# Mutating a minibinder against a putative nickel-responsive regulator

The target is a putative nickel-responsive regulator from a Spirochaetota bacterium.

Target sequence: MSNLVRFGVSIEKNLLDQFDRFIEKHGFFNRSEAIRDLIREKLSLEKGYKSESVLGTITLIYNHHVRNLSENLTDIQHGYQEYILFSNHVHISHEYCLEVIVVKGKEKELRELAVKMGGNKGVLMCLPSFLSIDIG

Starting binder sequence: GRRRRRRLYELPVEVRDPETGEVLSRHVIRYWSSSRDPAEVERRLAEHADISLQADEPIDAVRIWLARQ

Predicted complex (target, then binder):
Amino acid sequence: MSNLVRFGVSIEKNLLDQFDRFIEKHGFFNRSEAIRDLIREKLSLEKGYKSESVLGTITLIYNHHVRNLSENLTDIQHGYQEYILFSNHVHISHEYCLEVIVVKGKEKELRELAVKMGGNKGVLMCLPSFLSIDIG
Amino acid sequence: GRRRRRRLYELPVEVRDPETGEVLSRHVIRYWSSSRDPAEVERRLAEHADISLQADEPIDAVRIWLARQ
Repeated sequence: MSNLVRFGVSIEKNLLDQFDRFIEKHGFFNRSEAIRDLIREKLSLEKGYKSESVLGTITLIYNHHVRNLSENLTDIQHGYQEYILFSNHVHISHEYCLEVIVVKGKEKELRELAVKMGGNKGVLMCLPSFLSIDIG
Repeated sequence: GRRRRRRLYELPVEVRDPETGEVLSRHVIRYWSSSRDPAEVERRLAEHADISLQADEPIDAVRIWLARQ
């Protein structure tokens, strides 16, 4: 019937105190229930992104001194070029570049693009920010 | 190109202090397009630059772009 598994986590005391207040506020019976609910919610949100069209941005901050990083990021973007409307690339310091990439298309593909870019060494931030455009 | 039709076009832009002429920021606007018409590409790059420079936050670029469609 039940296939429950136990595991342990390490959490900062202050963070756990805040979580316990959140549990009480939202009517959960215990930590286990709250954690399972959060996990289900996060996984459900990921599934819900698969087929919807969005309009938004992916914001990169990266160390442009890292060997081949700019070329690798451009190569990744080339594979998603049909989803990229335009981008603005800015040198924000001696070491770092900011790139704001304006995107439109299937959310699943755009989140894959963000994951691929963010997985490169030297990328400090890769932040997607999307708006749904299905309801017109 | 056989199956790849889009090229990456770039437009460097400098923002300068109108009082001192000091360069405040340097941008490169990037745009993939299948167009080979130089006038069309130039117009699109200029439009994207204008949008990018007006945006206070990244999401503002989206709102401005959408309003111009």

Every structure and binding effect described here is predicted by computation, not measured.

## Round 1: L8M + I51L

The binder's Leu8, in strand 1, grazes the target's Thr74, and its Ile51, in helix 1, rests against the target's Phe86. Together the mutations bring a large predicted loss, and the starting design remains the parent sequence. The complex cannot be modelled reliably, so contacts offer no explanation.

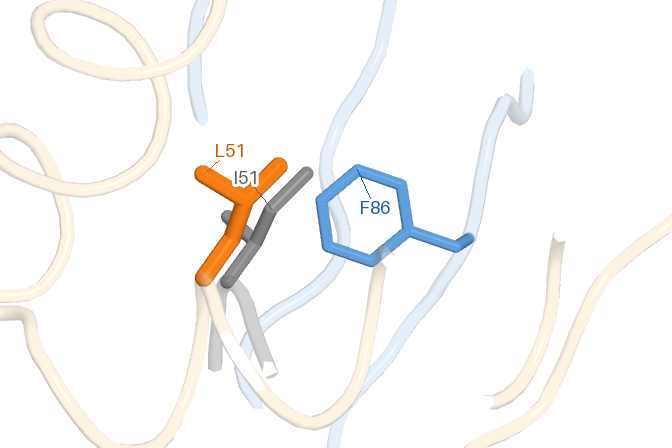
I51L beside Phe86, with the old side chain in gray, the new one in orange and target residues in blue. Only one of the repeated predictions is pictured each time, with dashes for its possible hydrogen bonds; only those that persist from model to model count as bonds in the text.

## Round 2: E57S + I59M

The binder's loop residue Glu57 has no lasting contact with the target, while Ile59, in helix 2, touches the target's Leu131. The pair is predicted to be helpful and enters the parent sequence. Ser57 also stays clear of the target, but Met59 reaches both Leu131 and Ser129. A longer, flexible side chain may cover this surface better, though removing the charge at 57 could also contribute.

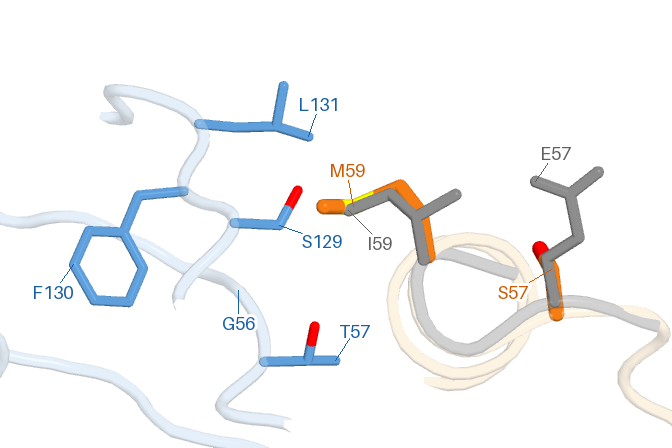
I59M and E57S, with the target's Thr57, Ser129 and Leu131.

## Round 3: L8I + I29L

The binder's Leu8 brushes the target's Thr74, and Ile29, in strand 2, lies against the target's Asn88. The predicted loss is large, so the parent sequence stands. Ile8 meets the target's His78, and Leu29 still touches Asn88. The binder's Arg30 gains contact with His89 but loses its salt bridge to Glu99, and its Trp32 leaves Thr74. These shifts suggest that one mutation or both reseat the binder's strands.

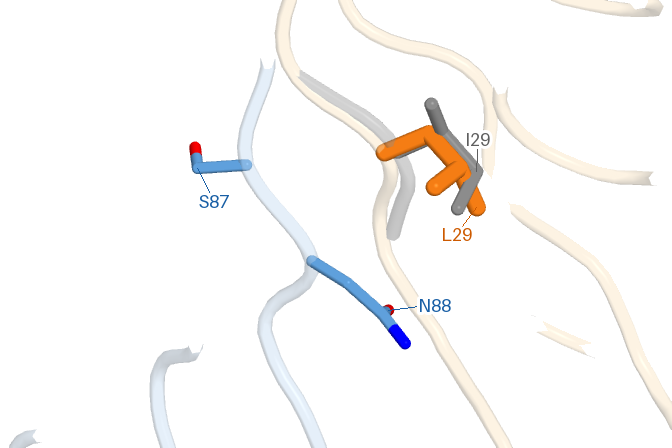
I29L near the target's Ser87 and Asn88, with the old binder superimposed on the new pose.

## Round 4: I29K

Here only Ile29 changes, at its contact with the target's Asn88. Lysine is predicted to be very harmful and is dropped. No dependable binding arrangement emerges. Isoleucine is nonpolar and beta-branched, which suits a strand, and a flexible, charged replacement may support this one less well.

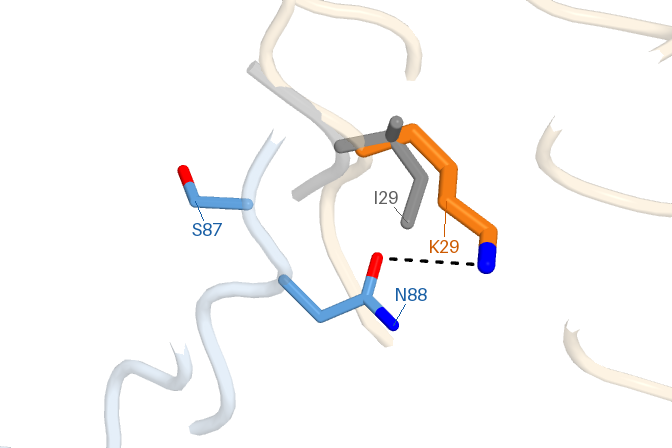
I29K with the target's Ser87 and Asn88.

## Round 5: H27E + I29E

In strand 2, the binder's His27 hydrogen-bonds to the target's Asn88 and lies against Asn88 and Val90; Ile29 also touches Asn88. The result is a predicted loss, and neither mutation is kept. Both glutamates hydrogen-bond to Asn88, and Glu27 still touches Val90, but the close packing around Asn88 is gone. Polar bonds may not repay that packing or the cost of shielding neighboring charges from water.

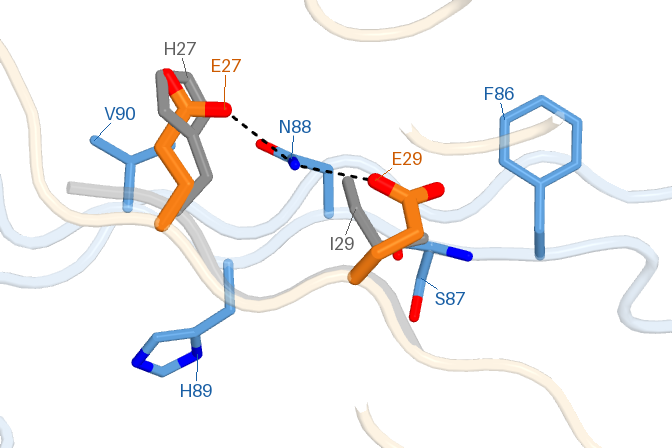
H27E and I29E facing the target's Asn88, His89 and Val90.

## Round 6: R30N + S52R

The binder's Arg30, in strand 2, pairs its backbone with the target's Ser87, hydrogen-bonds to Thr74 and forms a salt bridge with Glu99. The binder's Ser52, in helix 1, touches Asn88. This combination is predicted to be strongly harmful and is discarded. The pose is too uncertain to interpret, though asparagine cannot form the salt bridge and arginine may crowd the space at 52.

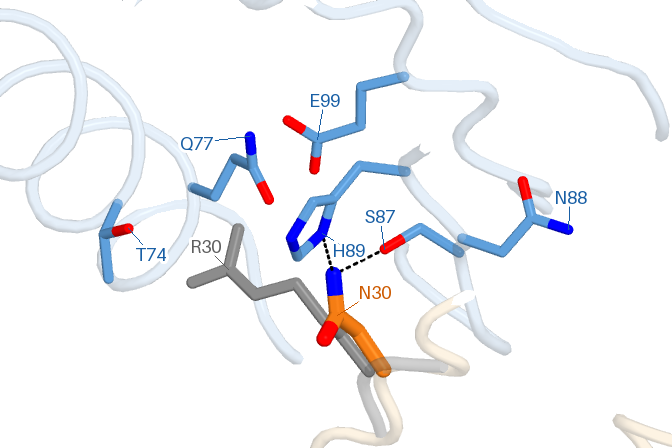
R30N with the target's Thr74, Ser87 and Glu99.

## Round 7: H48Y

The binder's His48, in helix 1, leans on the target's Phe86. Tyrosine gives a predicted gain and joins Ser57 and Met59 in the parent sequence. The partner is still Phe86, so the benefit probably comes from a better version of the same contact, with a larger aromatic ring against the nonpolar phenyl group.

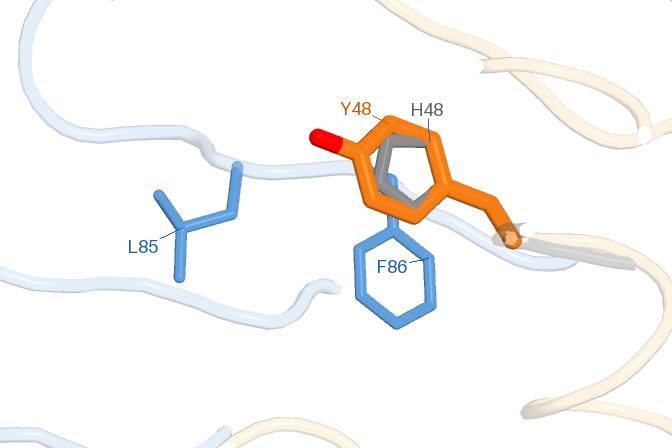
H48Y next to the target's Leu85 and Phe86.

## Round 8: R30Q

This mutation replaces the binder's Arg30, which links to the target's Thr74, Ser87 and Glu99. It is predicted to be harmful, leaving the parent sequence unchanged. Gln30 keeps the backbone pairing, adds a hydrogen bond to Ser87 and touches His89, but loses Thr74 and Glu99.

Elsewhere, the binder's Trp32 gains a backbone bond to Leu85, Tyr48 reaches Val102, and Ser52 hydrogen-bonds to Asn88. Meanwhile its Arg6 loses a hydrogen bond to Gln81, Trp32 leaves Thr74, and Ile51 leaves Phe86. The new contacts apparently cannot replace what the long, charged arginine provides.

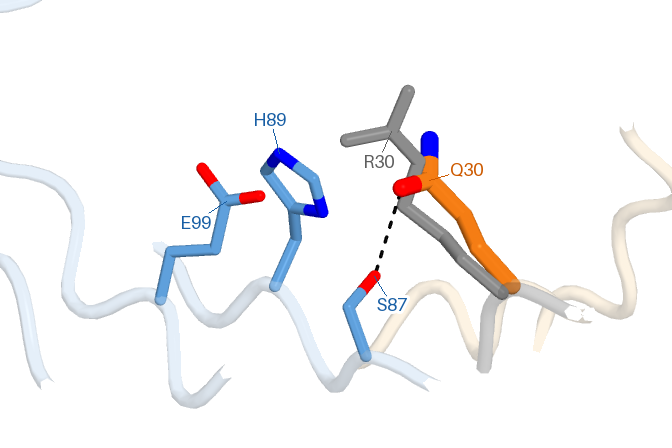
R30Q with the target's Ser87, His89 and Glu99, the old binder overlaid on the new pose.

## Round 9: R6F

From a loop, the binder's Arg6 hydrogen-bonds to the backbone of the target's Gln81 and touches Gln81 and Glu82. Phenylalanine is predicted to be harmless, but with no advantage it is not adopted. Phe6 retains only the packing against Gln81, suggesting that the hydrogen bond contributes little or that the ring makes up for it.

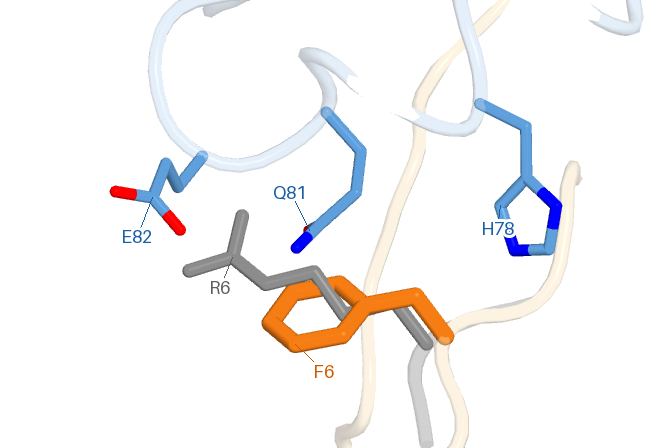
R6F near the target's His78, Gln81 and Glu82.

## Round 10: R30N + A61L

The binder's Arg30 engages the target's Thr74, Ser87 and Glu99, while Ala61, in helix 2, just reaches the target's Val102. A predicted loss follows, and the parent sequence holds. Asn30 keeps only the backbone bond to Ser87. Leu61 spreads over Phe86, Val100 and Val102, while the binder's Ile51 loses Phe86. Given round 8, the missing arginine is a plausible cause, but leucine's own effect is not isolated.

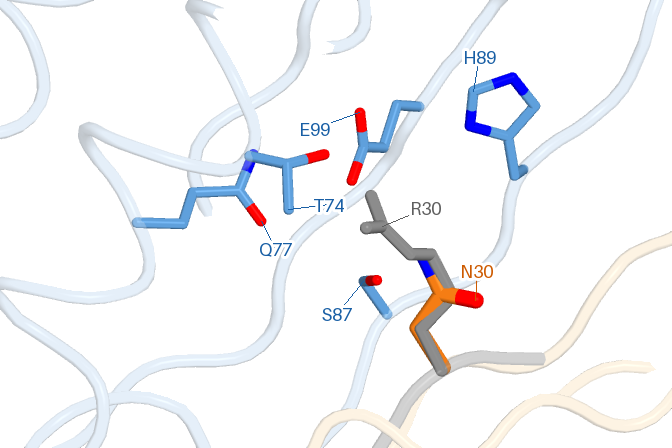
R30N among the target's Thr74, Ser87, His89 and Glu99.

## Round 11: H27A

The binder's His27 hydrogen-bonds to the target's Asn88 and fits against Asn88 and Val90. Alanine produces a large predicted loss and is rejected. Ala27 only skims Asn88, His89 and Val90, and the binder's Ile51 slips off Phe86. Histidine seems valuable for supplying a polar bond and a flat packing surface together.

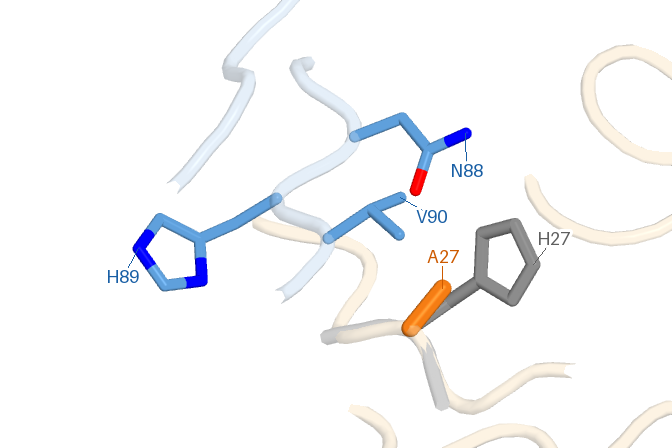
H27A opposite the target's Asn88, His89 and Val90.

## Round 12: Y48E + M59F

The binder's Tyr48 sits against the target's Phe86, and Met59 spans the target's Ser129 and Leu131. Changing both is predicted to be very harmful, so both stay as they are. Glu48 still touches Phe86, but a carboxylate is a poor match for that ring. Phe59 keeps Leu131 and loses Ser129, perhaps because it is more rigid. Either could be responsible.

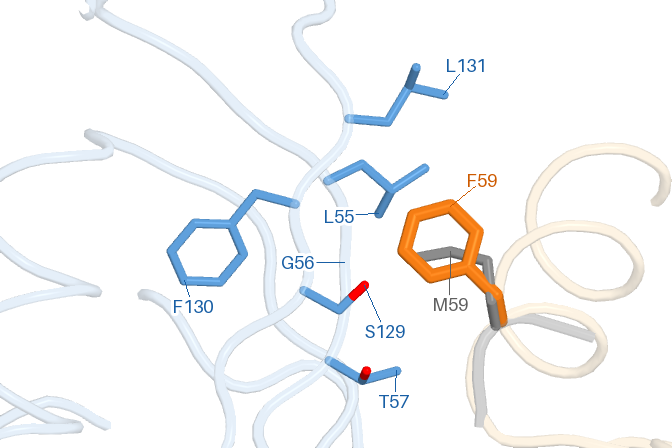
M59F with the target's Leu55, Ser129 and Leu131.

## Round 13: A61V

The binder's Ala61 makes only a glancing contact with the target's Val102. Valine brings neither a predicted gain nor a loss, and the parent sequence keeps alanine. Val61 meets Phe86 and Val102, while the binder's Ile51 loses Phe86, so one nonpolar contact may simply be traded for another.

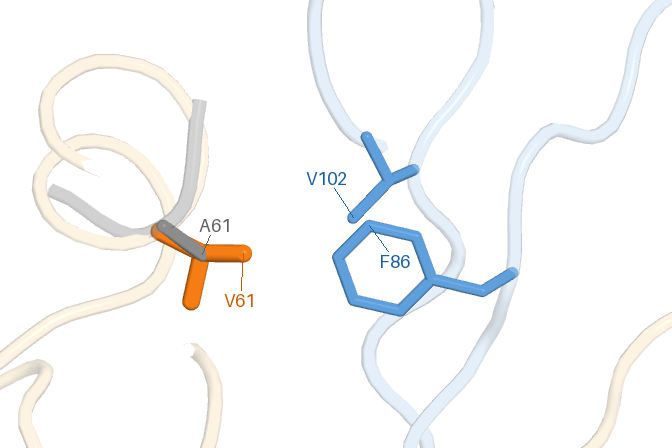
A61V with the target's Phe86 and Val102.

## Round 14: L66F

The binder's Leu66, in helix 2, rests on the target's Leu55. Phenylalanine is predicted to be strongly harmful and is not carried forward. Phe66 still touches Leu55, but distant contacts change. The binder's Arg44 reaches Phe86, Tyr48 reaches Val102, and Ser52 swaps packing for a hydrogen bond at Asn88; Trp32 loses Thr74 and Ile51 loses Phe86. The bulkier ring may push the whole binder into a poorer fit.

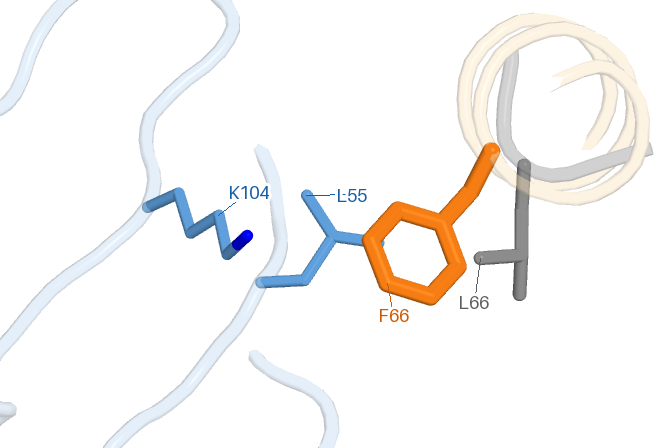
L66F near the target's Leu55 and Lys104.

## Round 15: A61G

This mutation removes the binder's Ala61 methyl group, which lightly touches the target's Val102. The outcome is a predicted loss, so alanine stays. Gly61 has no persistent target contact, and glycine tends to destabilize helices. Since valine is tolerated, this position appears to need at least a small side chain.

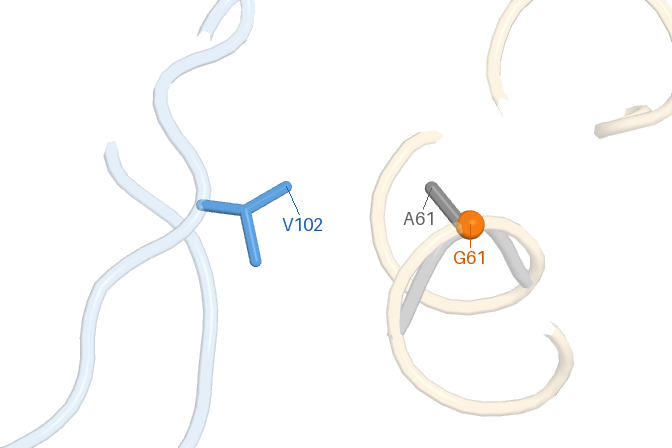
A61G beside the target's Val102.

## Round 16: R30K + P58K

The binder's Arg30 bonds to the target's Thr74, Ser87 and Glu99, and Pro58, in helix 2, nestles against the target's Thr57 and Val100. The lysines cause a large predicted loss and are set aside. With no trustworthy pose, the cause is unclear. Lysine preserves the charge at 30 but lacks arginine's branched hydrogen-bonding group, and at 58 it introduces charge near a valine.

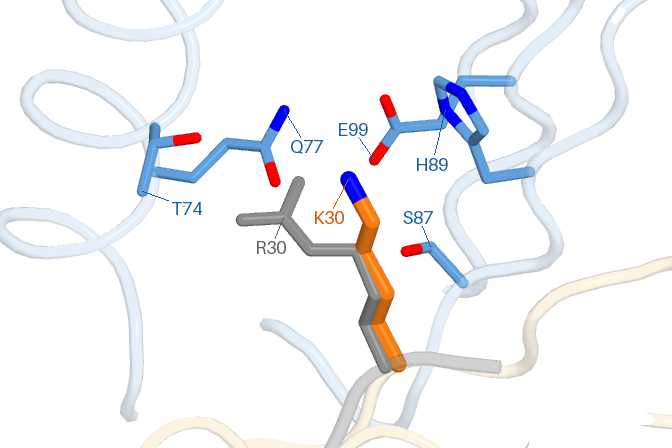
R30K with the target's Thr74, Ser87 and Glu99.

## Round 17: M59L + V62L

Along helix 2, the binder's Met59 contacts the target's Ser129 and Leu131, and Val62 contacts the target's Leu55 and Gly56. The pair is predicted to be highly harmful, and the parent sequence remains. The binder's placement becomes uncertain. Both replacements are nonpolar, so shape is a likelier problem than polarity.

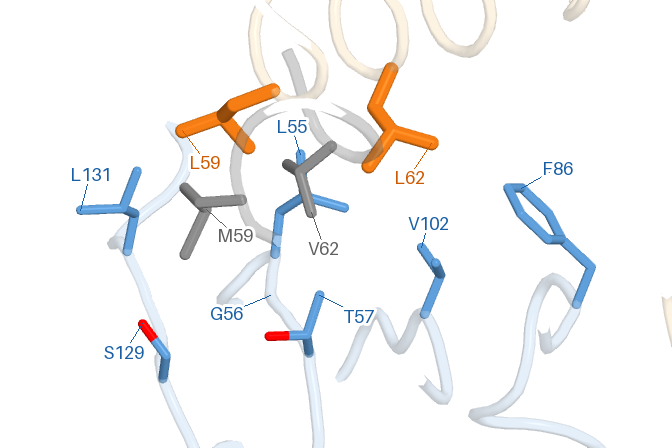
V62L and M59L with the target's Leu55, Gly56, Ser129 and Leu131.

## Round 18: V28N + V62I

The binder's Val28, in strand 2, pairs its backbone with the target's His89, while Val62 lies over the target's Leu55 and Gly56. These mutations yield a predicted loss and are not retained. Asn28 preserves the pairing. Ile62 adds contact with the target's Thr57, but the binder's Met59 loses Ser129. Extra bulk may nudge the helix, or asparagine may suit the strand less than valine does.

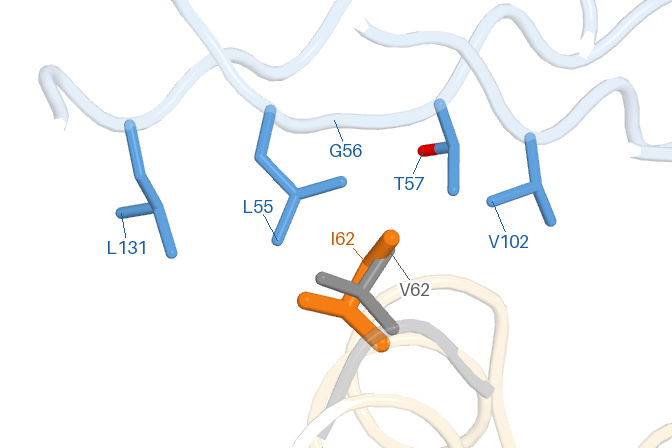
V62I against the target's Leu55, Gly56 and Thr57.

## Round 19: R30L + Y48M

The binder's Arg30 connects to the target's Thr74, Ser87 and Glu99, and Tyr48 touches the target's Phe86. The predicted loss is large, and the parent sequence is kept. Leu30 holds only the backbone bond to Ser87, Met48 still meets Phe86, and the binder's Trp32 loses Gln77. Giving up arginine's polar links and tyrosine's ring may both contribute.

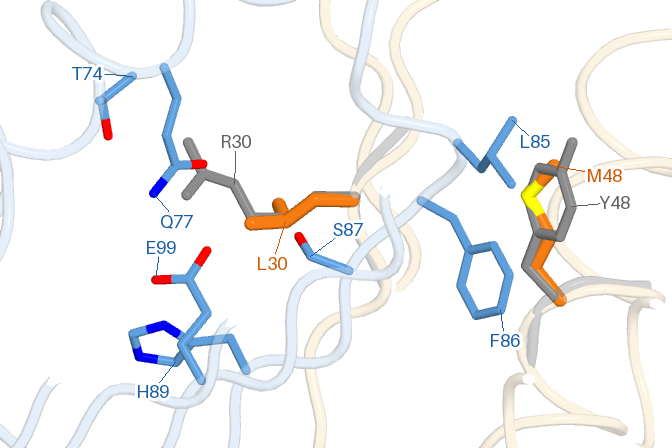
R30L and Y48M with the target's Thr74, Phe86, Ser87 and Glu99.

## The best design and what the target favors

The best design carries E57S + I59M from round 2 and H48Y from round 7. It shows a large predicted gain over the start, with a confidently modelled interface.

Final binder sequence: GRRRRRRLYELPVEVRDPETGEVLSRHVIRYWSSSRDPAEVERRLAEYADISLQADSPMDAVRIWLARQ

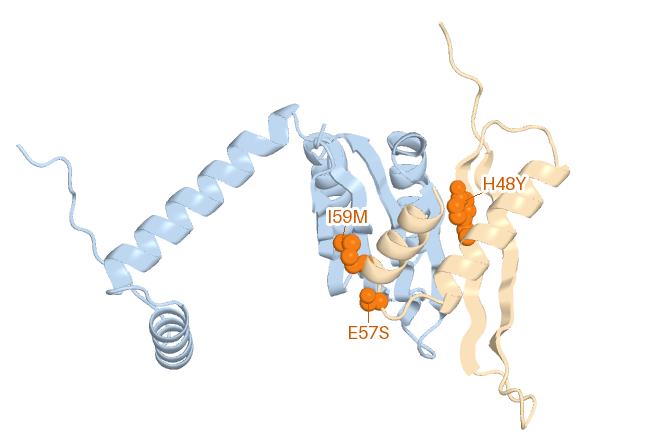
The final complex, with the target in pale blue, the binder in pale orange and side chains that differ from the start as orange spheres.

The predictions favor a binder strand that pairs with the target's Ser87 and His89, here through the backbones of Arg30 and Val28. On that strand they favor arginine at 30 to reach the target's Thr74 and Glu99, histidine at 27 for Asn88 and Val90, and isoleucine at 29 beside Asn88. Every variant that replaces one of these three side chains is a predicted loss, although many include a second mutation. The binder's Trp32 covers the target helix from Thr74 to Gln81, but is never varied.

On the binder's helices, the predictions favor closely fitted, largely nonpolar side chains. Tyrosine at 48 suits the target's Phe86, which the binder's Ile51 and Trp65 also touch. Pro58 meets the target's Thr57 and Val100, Val62 and Leu66 meet Leu55, and Met59, introduced together with Ser57, reaches Ser129 and Leu131. There is some freedom at binder position 6, which accepts phenylalanine, and at 61, which accepts alanine or valine.

The predictions argue against lysine at 29, alanine at 27, glycine at 61, phenylalanine at 66 and giving up Arg30. Additional contacts alone are a poor guide, since several variants gain them while losing established ones and are predicted to bind less well.